The starting design is a nanobody modelled against a macro domain-containing protein, with all three CDR loops and part of its framework resting on the target.

Target: MNGVQFVFVFGSNLAGRHGKGAALYAKQHFGAEYGVGVGRTGNAYAIPTKDRELRTLSLEVVEEGIKAFIEYARERAREAPYEIFILTPIGCGLAGHAKANIAEIFKRLSLPENVLLSNTWVTD

Starting nanobody: QVQLQESGGGLVQAGGSLRLTCALSERTLNAKFMGWFRQPPGKEREFVASLFSRSGTTHYTDSVKGRFTISRDNAENTLYLQMNSLKTEDTAVYYCAAVGQVGGGGIRIPDYWGQGTQVTVSS

Computed backbone of the complex, before any changes:
Amino acid sequence: MNGVQFVFVFGSNLAGRHGKGAALYAKQHFGAEYGVGVGRTGNAYAIPTKDRELRTLSLEVVEEGIKAFIEYARERAREAPYEIFILTPIGCGLAGHAKANIAEIFKRLSLPENVLLSNTWVTD
Amino acid sequence: QVQLQESGGGLVQAGGSLRLTCALSERTLNAKFMGWFRQPPGKEREFVASLFSRSGTTHYTDSVKGRFTISRDNAENTLYLQMNSLKTEDTAVYYCAAVGQVGGGGIRIPDYWGQGTQVTVSS
Repeated sequence: MNGVQFVFVFGSNLAGRHGKGAALYAKQHFGAEYGVGVGRTGNAYAIPTKDRELRTLSLEVVEEGIKAFIEYARERAREAPYEIFILTPIGCGLAGHAKANIAEIFKRLSLPENVLLSNTWVTD
Repeated sequence: QVQLQESGGGLVQAGGSLRLTCALSERTLNAKFMGWFRQPPGKEREFVASLFSRSGTTHYTDSVKGRFTISRDNAENTLYLQMNSLKTEDTAVYYCAAVGQVGGGGIRIPDYWGQGTQVTVSS
């Protein structure tokens, strides 16, 4: 570790294909691994927003993935306070959820301070 | 242009104390994360202490807990590291760092670093 460590938090499919969008960017630049659709690999954290057949997961299932991420980030704040998670607008791109619905989940779940919201999109 | 500037390093005898100062600038006043890192001779830079701005929550690496205190003075726009009971293994170049607001059209997160201040602890 040589300083502040940024961890890229992106929307994935459960198969971990990482073939397009933010997931491809995470694989290319942050250590997301093919075949891993949930959790931390390298300097990336996958929150599933699509199933193995690339169909959009329900908002309720996406919320459960967000809860798991928040629990993980809270533990990391204690164990590695130099890690800063960059949370992208997961589920709002290719998965098709309205940004307002995803934003409401973030507001309700009370993000820890080591999670920063990106105001930019990773992909085109 | 300098966005963080450390001072207060020097030579001190083991058991002694130093207070490091990091002057903040316009781009670092609203930082969400501020911290101190150090680079011992021949080693990689390592985490020392951090402060999260909203709650004031602090964290410390285990080797400095109870001896070092990170704090911020908002009136002076200054981050401090109070170092007590210094040991020879605390010898390092000390850096302050801040993480600014995430913005712009890219994915780069602006982090800012000082140039470092040498702390040497003699036995």

All structures here are computed, and every reported effect comes from a prediction of the interface rather than a measurement. Residues are numbered sequentially along each chain, not by an antibody scheme.

The nanobody's Phe33, Phe37, Phe47 and Phe52 cover a patch around target Val4, Pro81, Tyr82 and Ile84. In CDR2, Ser55 hydrogen-bonds to target Glu113. In CDR3, Val99 and Ile109 meet target Phe6, while Ile107 reaches target Tyr25 and Phe30. This is our first working design.

## Round 1

Phe33Gly, Phe52Leu, Val99Phe and Ile107Arg compute as strongly negative for binding. All four positions made hydrophobic contacts, and the variant has no reliable pose. Losing two rings beside target Ile84 plausibly hurts, though no single mutation can be blamed.

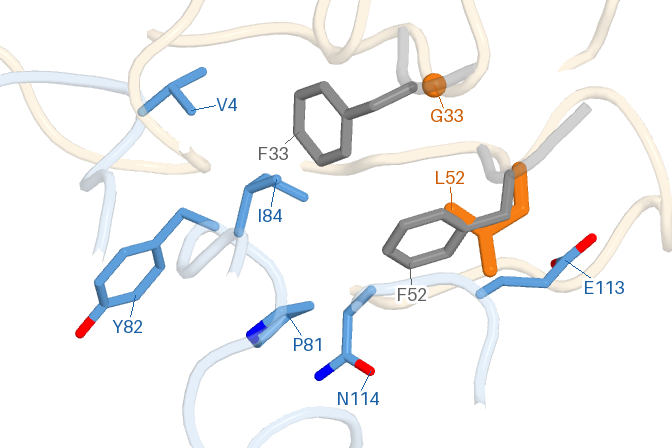
Phe52Leu and Phe33Gly are overlaid on the earlier pose, with old side chains gray, new ones orange, and target residues including Tyr82 and Ile84 blue. Each close-up shows one of several predicted models, with close polar atoms joined by dashes; the description keeps to bonds found in a majority of the models.

## Round 2

With Ser50Tyr and Ile107Phe, the nanobody is predicted to underperform the working design. Ser50 in CDR2 only grazed target Pro81, and Ile107 already lay against aromatic rings. Larger side chains may crowd these spots, but no dependable pose shows it.

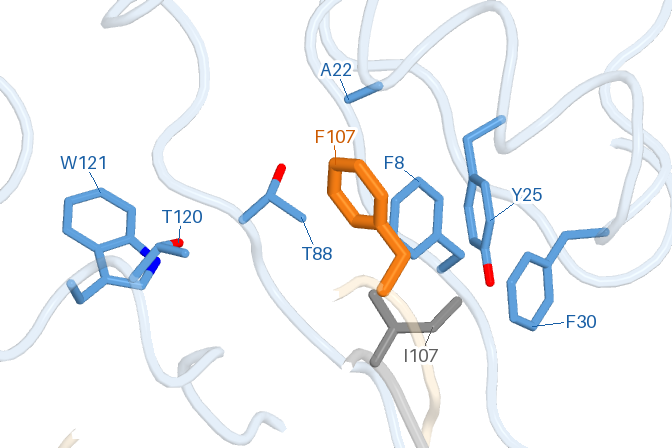
Ile107Phe is shown with target Phe8, Tyr25 and Phe30.

## Round 3

The binding prediction for Phe52Val with Ile107Leu is a large loss. The variant's placement is uncertain, but valine probably cannot span target Ile84, Glu113 and Asn114 as the ring did. Leucine's share is unclear.

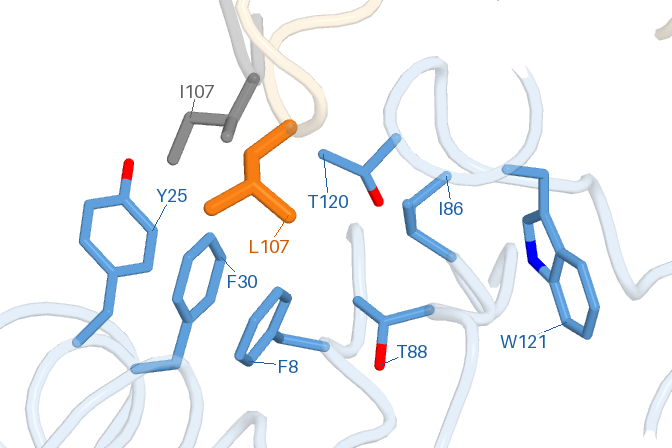
Ile107Leu appears with target Tyr25, Phe30 and Ile86.

## Round 4

Lys32Phe and Gln101Arg compute as strongly positive for binding, and both enter the working design. In CDR1, Lys32 touched only target Leu116, whereas phenylalanine also lies against target Ile84, Glu113, Asn114 and Val115. A broad, nonpolar ring seems well suited to these hydrophobic strands. Position 101 in CDR3 makes no lasting contact before or after, so Phe32 is the likelier contributor, although it is not tested alone.

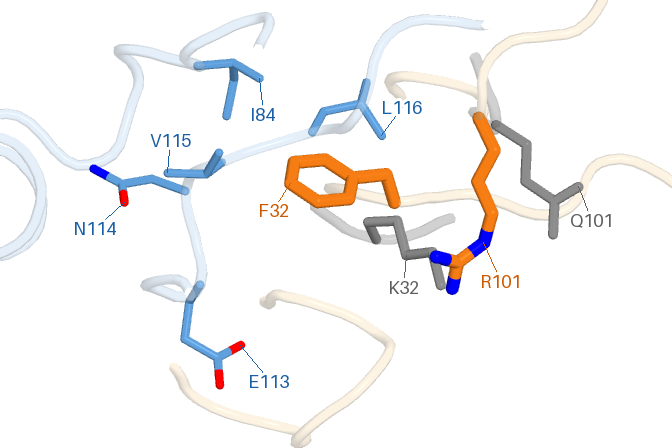
Lys32Phe and Gln101Arg are shown with target Ile84 and Glu113 through Leu116.

## Round 5

With Phe32Lys and Ile107Val, predicted binding falls far below the working design's. No trustworthy pose emerges. Giving up the new ring probably costs its broad packing, and valine shortens a side chain that was touching target Phe8 and Tyr25.

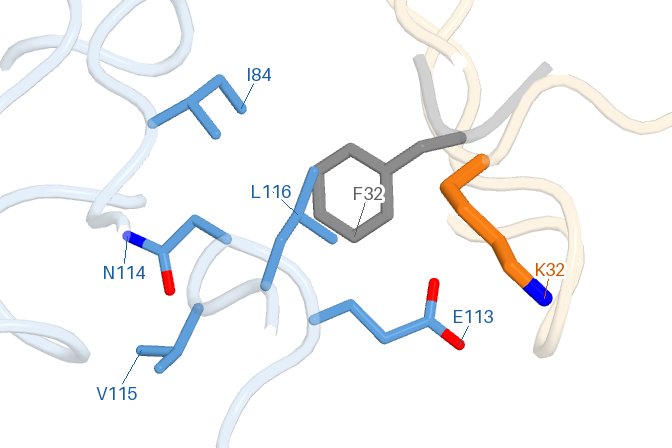
Phe32Lys is drawn with target Ile84, Asn114 and Leu116.

## Round 6

The forecast for Phe52Val, Gly106Asp, Ile107Ser and Ile109Thr is a large loss of binding. Gly106 shared a backbone hydrogen bond with target Asn119, and Ile109 nestled against target Phe6, Ile86 and Leu116. The variant cannot be placed reliably, but a more polar CDR3 and a missing CDR2 ring could both undermine hydrophobic packing.

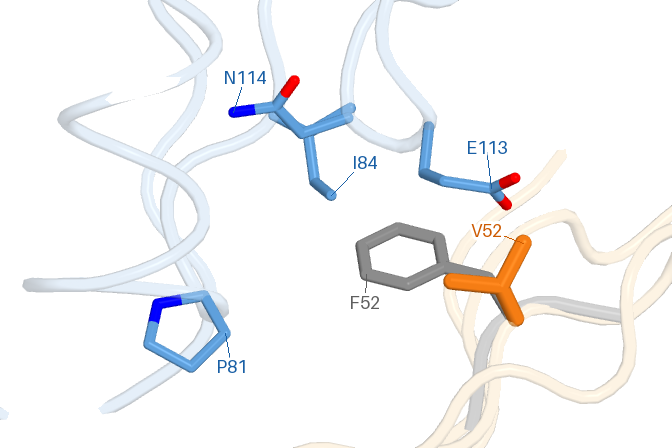
Phe52Val is overlaid on the earlier pose beside target Pro81, Ile84 and Glu113.

## Round 7

Ser55Thr and Thr57Asn come out positive for computed binding and are carried forward. Thr55 keeps the hydrogen bond to target Glu113, and Asn57 adds another where threonine only brushed it. An amide is a natural donor to a carboxylate, which may explain the gain. Elsewhere, the nanobody's Arg45 and Arg54 gain hydrogen bonds to target Asn2 and Leu111, respectively.

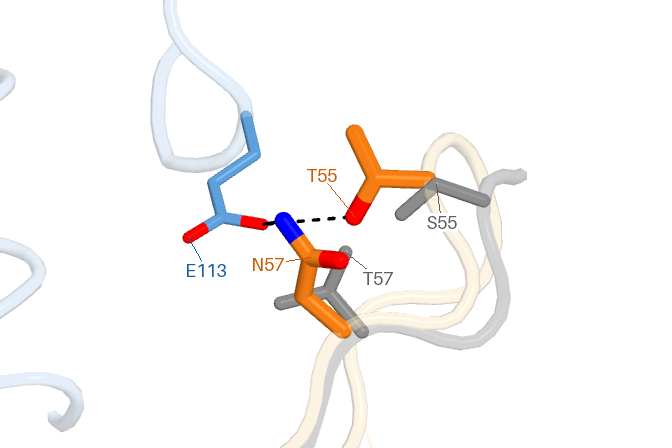
Ser55Thr and Thr57Asn are shown with target Glu113.

## Round 8

With Val99Phe and Ile107Asn, the nanobody is expected to bind far less well. Without a credible pose, the reasons are guesses: phenylalanine may crowd target Val4 and Phe6, while asparagine offers a polar group to target Phe8, Tyr25 and Phe30.

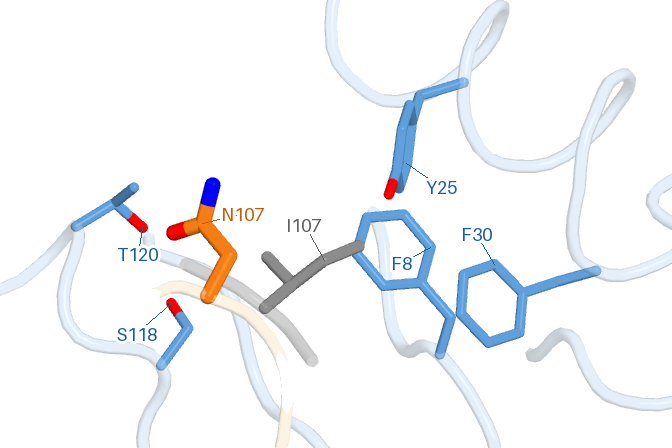
Ile107Asn is overlaid on the earlier pose near target Phe8, Tyr25 and Phe30.

## Round 9

The binding prediction for Asn57Phe, Gly100Thr, Gly105Leu and Asp111Leu is a loss. In CDR3, Leu105 picks up target Phe8 and Thr88, Leu111 adds target Val4, and Thr100 still only skims target Leu116. However, Phe57 cannot hydrogen-bond to target Glu113, and some contacts with target Met1, Asn2 and Tyr82 disappear. The extra packing apparently fails to compensate.

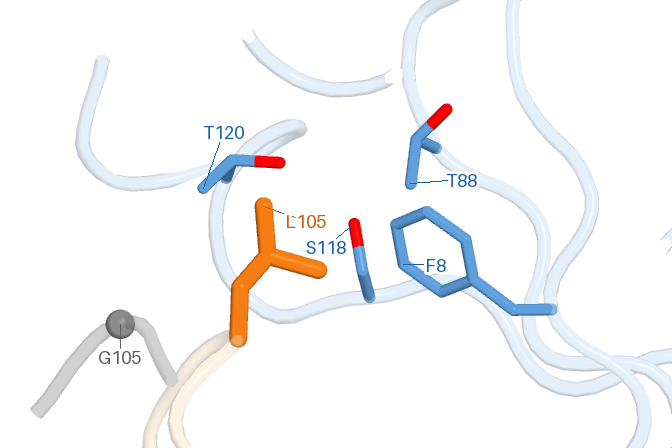
Gly105Leu is shown near target Phe8 and Thr88, with the old binder overlaid on the new pose.

## Round 10

Val102Ile and Ile107Met compute as roughly flat for binding, so the working design stays. In CDR3, Ile102 settles against target Leu116, Ser118 and Asn119, where valine made only a glancing contact. Met107 keeps target Phe8 and Tyr25 but loses Phe30 and Ser118. These changes may cancel.

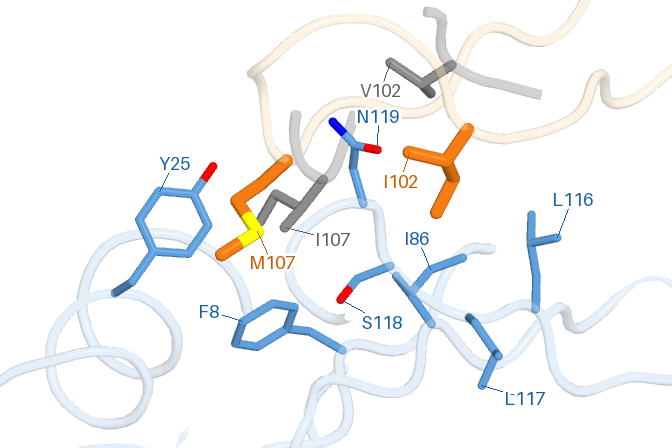
Ile107Met and Val102Ile appear with target Phe8, Tyr25, Leu116 and Asn119.

## Round 11

With Asn57Tyr and Val99Gly, modelled binding drops far below the working design's. The pose is unresolved, but the pair removes both an amide that bonded to target Glu113 and a side chain that covered target Val4 and Phe6. Either could matter.

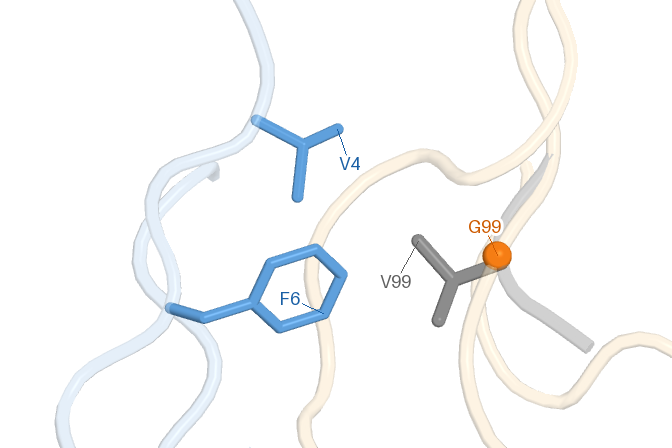
Val99Gly is overlaid on the earlier pose beside target Val4 and Phe6.

## Round 12

The forecast for Phe33Tyr with Gly103Glu is essentially no change in binding, and neither is kept. Tyr33 retains target Val4 and Ile84, trading contact with target Tyr82 for a hydrogen bond to the neighbouring Pro81 backbone. Glu103 in CDR3 finds no steady partner. The added hydroxyl seems tolerated, without evident benefit.

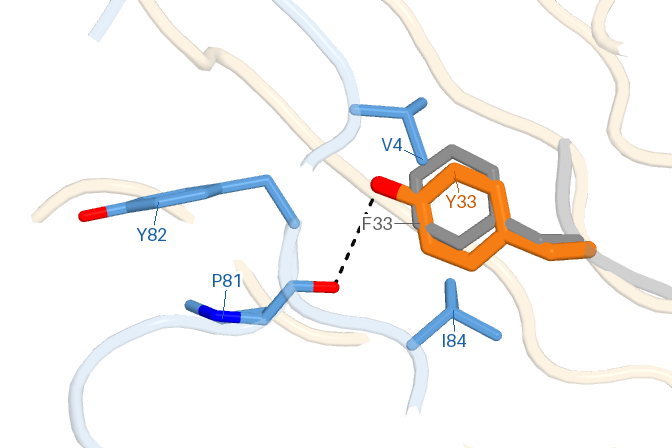
Phe33Tyr is drawn with target Val4, Pro81, Tyr82 and Ile84.

## Round 13

Phe32Tyr, Phe33Trp, Phe52Arg and Val102Thr compute as strongly negative for binding. All three phenylalanines touched target Ile84. Adding polarity, bulk and charge around that hydrophobic residue could disrupt the cluster, though the pose is too uncertain to tell.

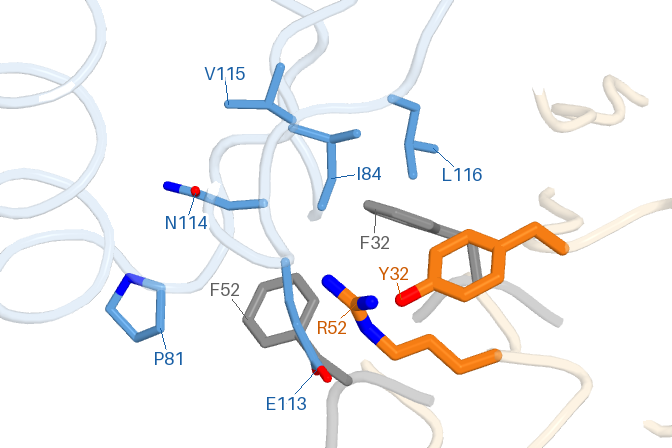
Phe32Tyr and Phe52Arg appear with target Ile84, Glu113 and Leu116.

## Round 14

With Ile107Met and Asp111Phe, the nanobody is predicted to underperform the working design. Met107 again loses target Phe30 and Ser118, while Phe111 keeps target Phe6 and adds Val4. Both hydrophobic replacements for Asp111 have now appeared in losing combinations, but the contacts do not explain why aspartate would be preferable.

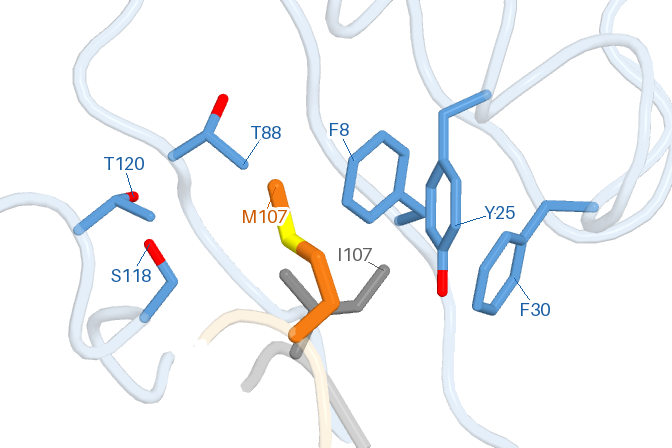
Ile107Met is shown with target Phe8, Tyr25, Phe30 and Ser118.

## Round 15

The binding prediction for Phe52Leu, Arg54Tyr, Gly100Asp and Ile109Met is a large loss. Arg54 had hydrogen-bonded to the target backbone at Leu111 and Pro112. Replacing it, removing the Phe52 ring, reshaping position 109 and putting a charge near target Leu116 are all possible costs, with no reliable pose to separate them.

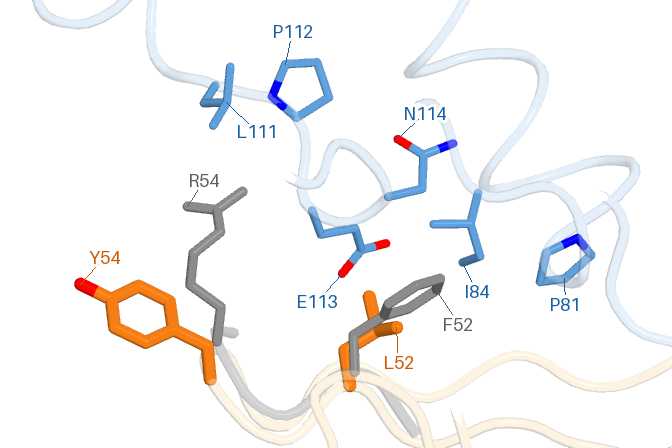
Arg54Tyr and Phe52Leu are overlaid on the earlier pose near target Ile84, Leu111 and Pro112.

## Round 16

Leu29Glu, Thr58Ala, Ile107Leu and Pro110Ser compute as positive for binding and join the working design. Positions 29 in CDR1 and 58 in CDR2 have no steady target contact before or after. Leu107 leaves the target's aromatic patch and only grazes target Asn119 and Val122, while Ser110 brushes target Phe6.

Meanwhile, Arg101 gains a hydrogen bond to the backbone of target Leu117, and Asp111 reaches target Val4. CDR3 may have resettled, perhaps freed by losing proline. Ile107Leu also featured in round 3's loss, so its companions seem to matter.

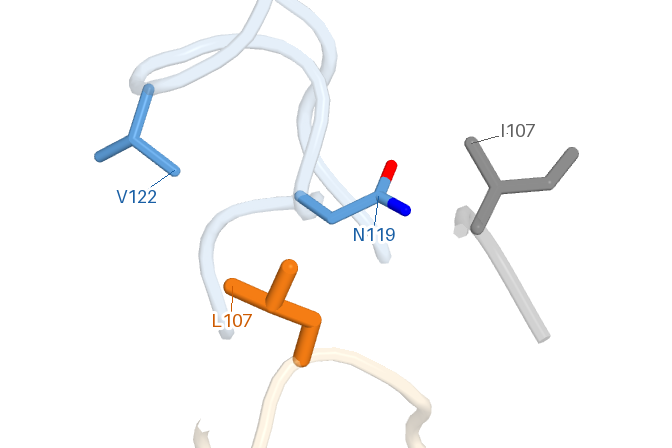
Ile107Leu is shown near target Asn119 and Val122, with the old binder overlaid on the new pose.

## The final design

Round 16 gives the best design overall, predicted to bind far better than the start. It carries Leu29Glu, Lys32Phe, Ser55Thr, Thr57Asn, Thr58Ala, Gln101Arg, Ile107Leu and Pro110Ser.

Final nanobody: QVQLQESGGGLVQAGGSLRLTCALSERTENAFFMGWFRQPPGKEREFVASLFSRTGNAHYTDSVKGRFTISRDNAENTLYLQMNSLKTEDTAVYYCAAVGRVGGGGLRISDYWGQGTQVTVSS

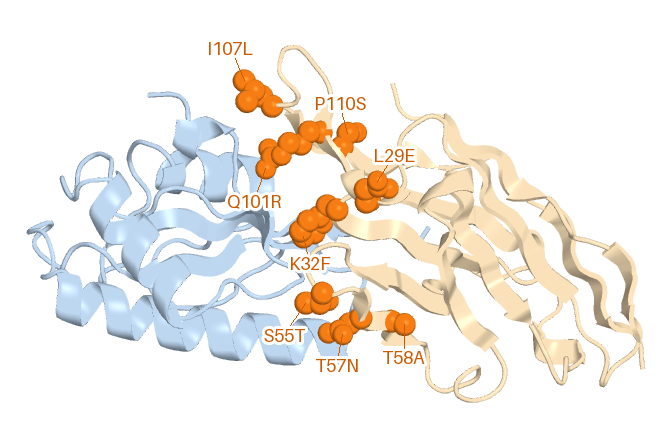
The final complex shows the target in pale blue and the nanobody in pale orange, with mutated side chains as orange spheres.

## What this target wants

The predictions favor an aromatic cluster around target Ile84: phenylalanine at nanobody positions 32 and 52, and phenylalanine or tyrosine at 33. Framework Phe37 and Phe47, never varied, extend it over target Tyr82. In CDR3, the favored designs keep branched hydrophobic Val99 and Ile109 against target Phe6.

Beside this core, they favor hydrogen-bond donors, with Thr55, Asn57 and His59 surrounding target Glu113, and Arg54 and Arg101 reaching the target backbone. Packing from position 107 appears dispensable in the final setting.

Changes to avoid include removing the rings at nanobody positions 32 and 52, resizing Val99, putting aromatics at 57, making 107 or 109 polar, and making Asp111 hydrophobic. Each was tried only alongside other mutations, so these cautions are inferences from combinations.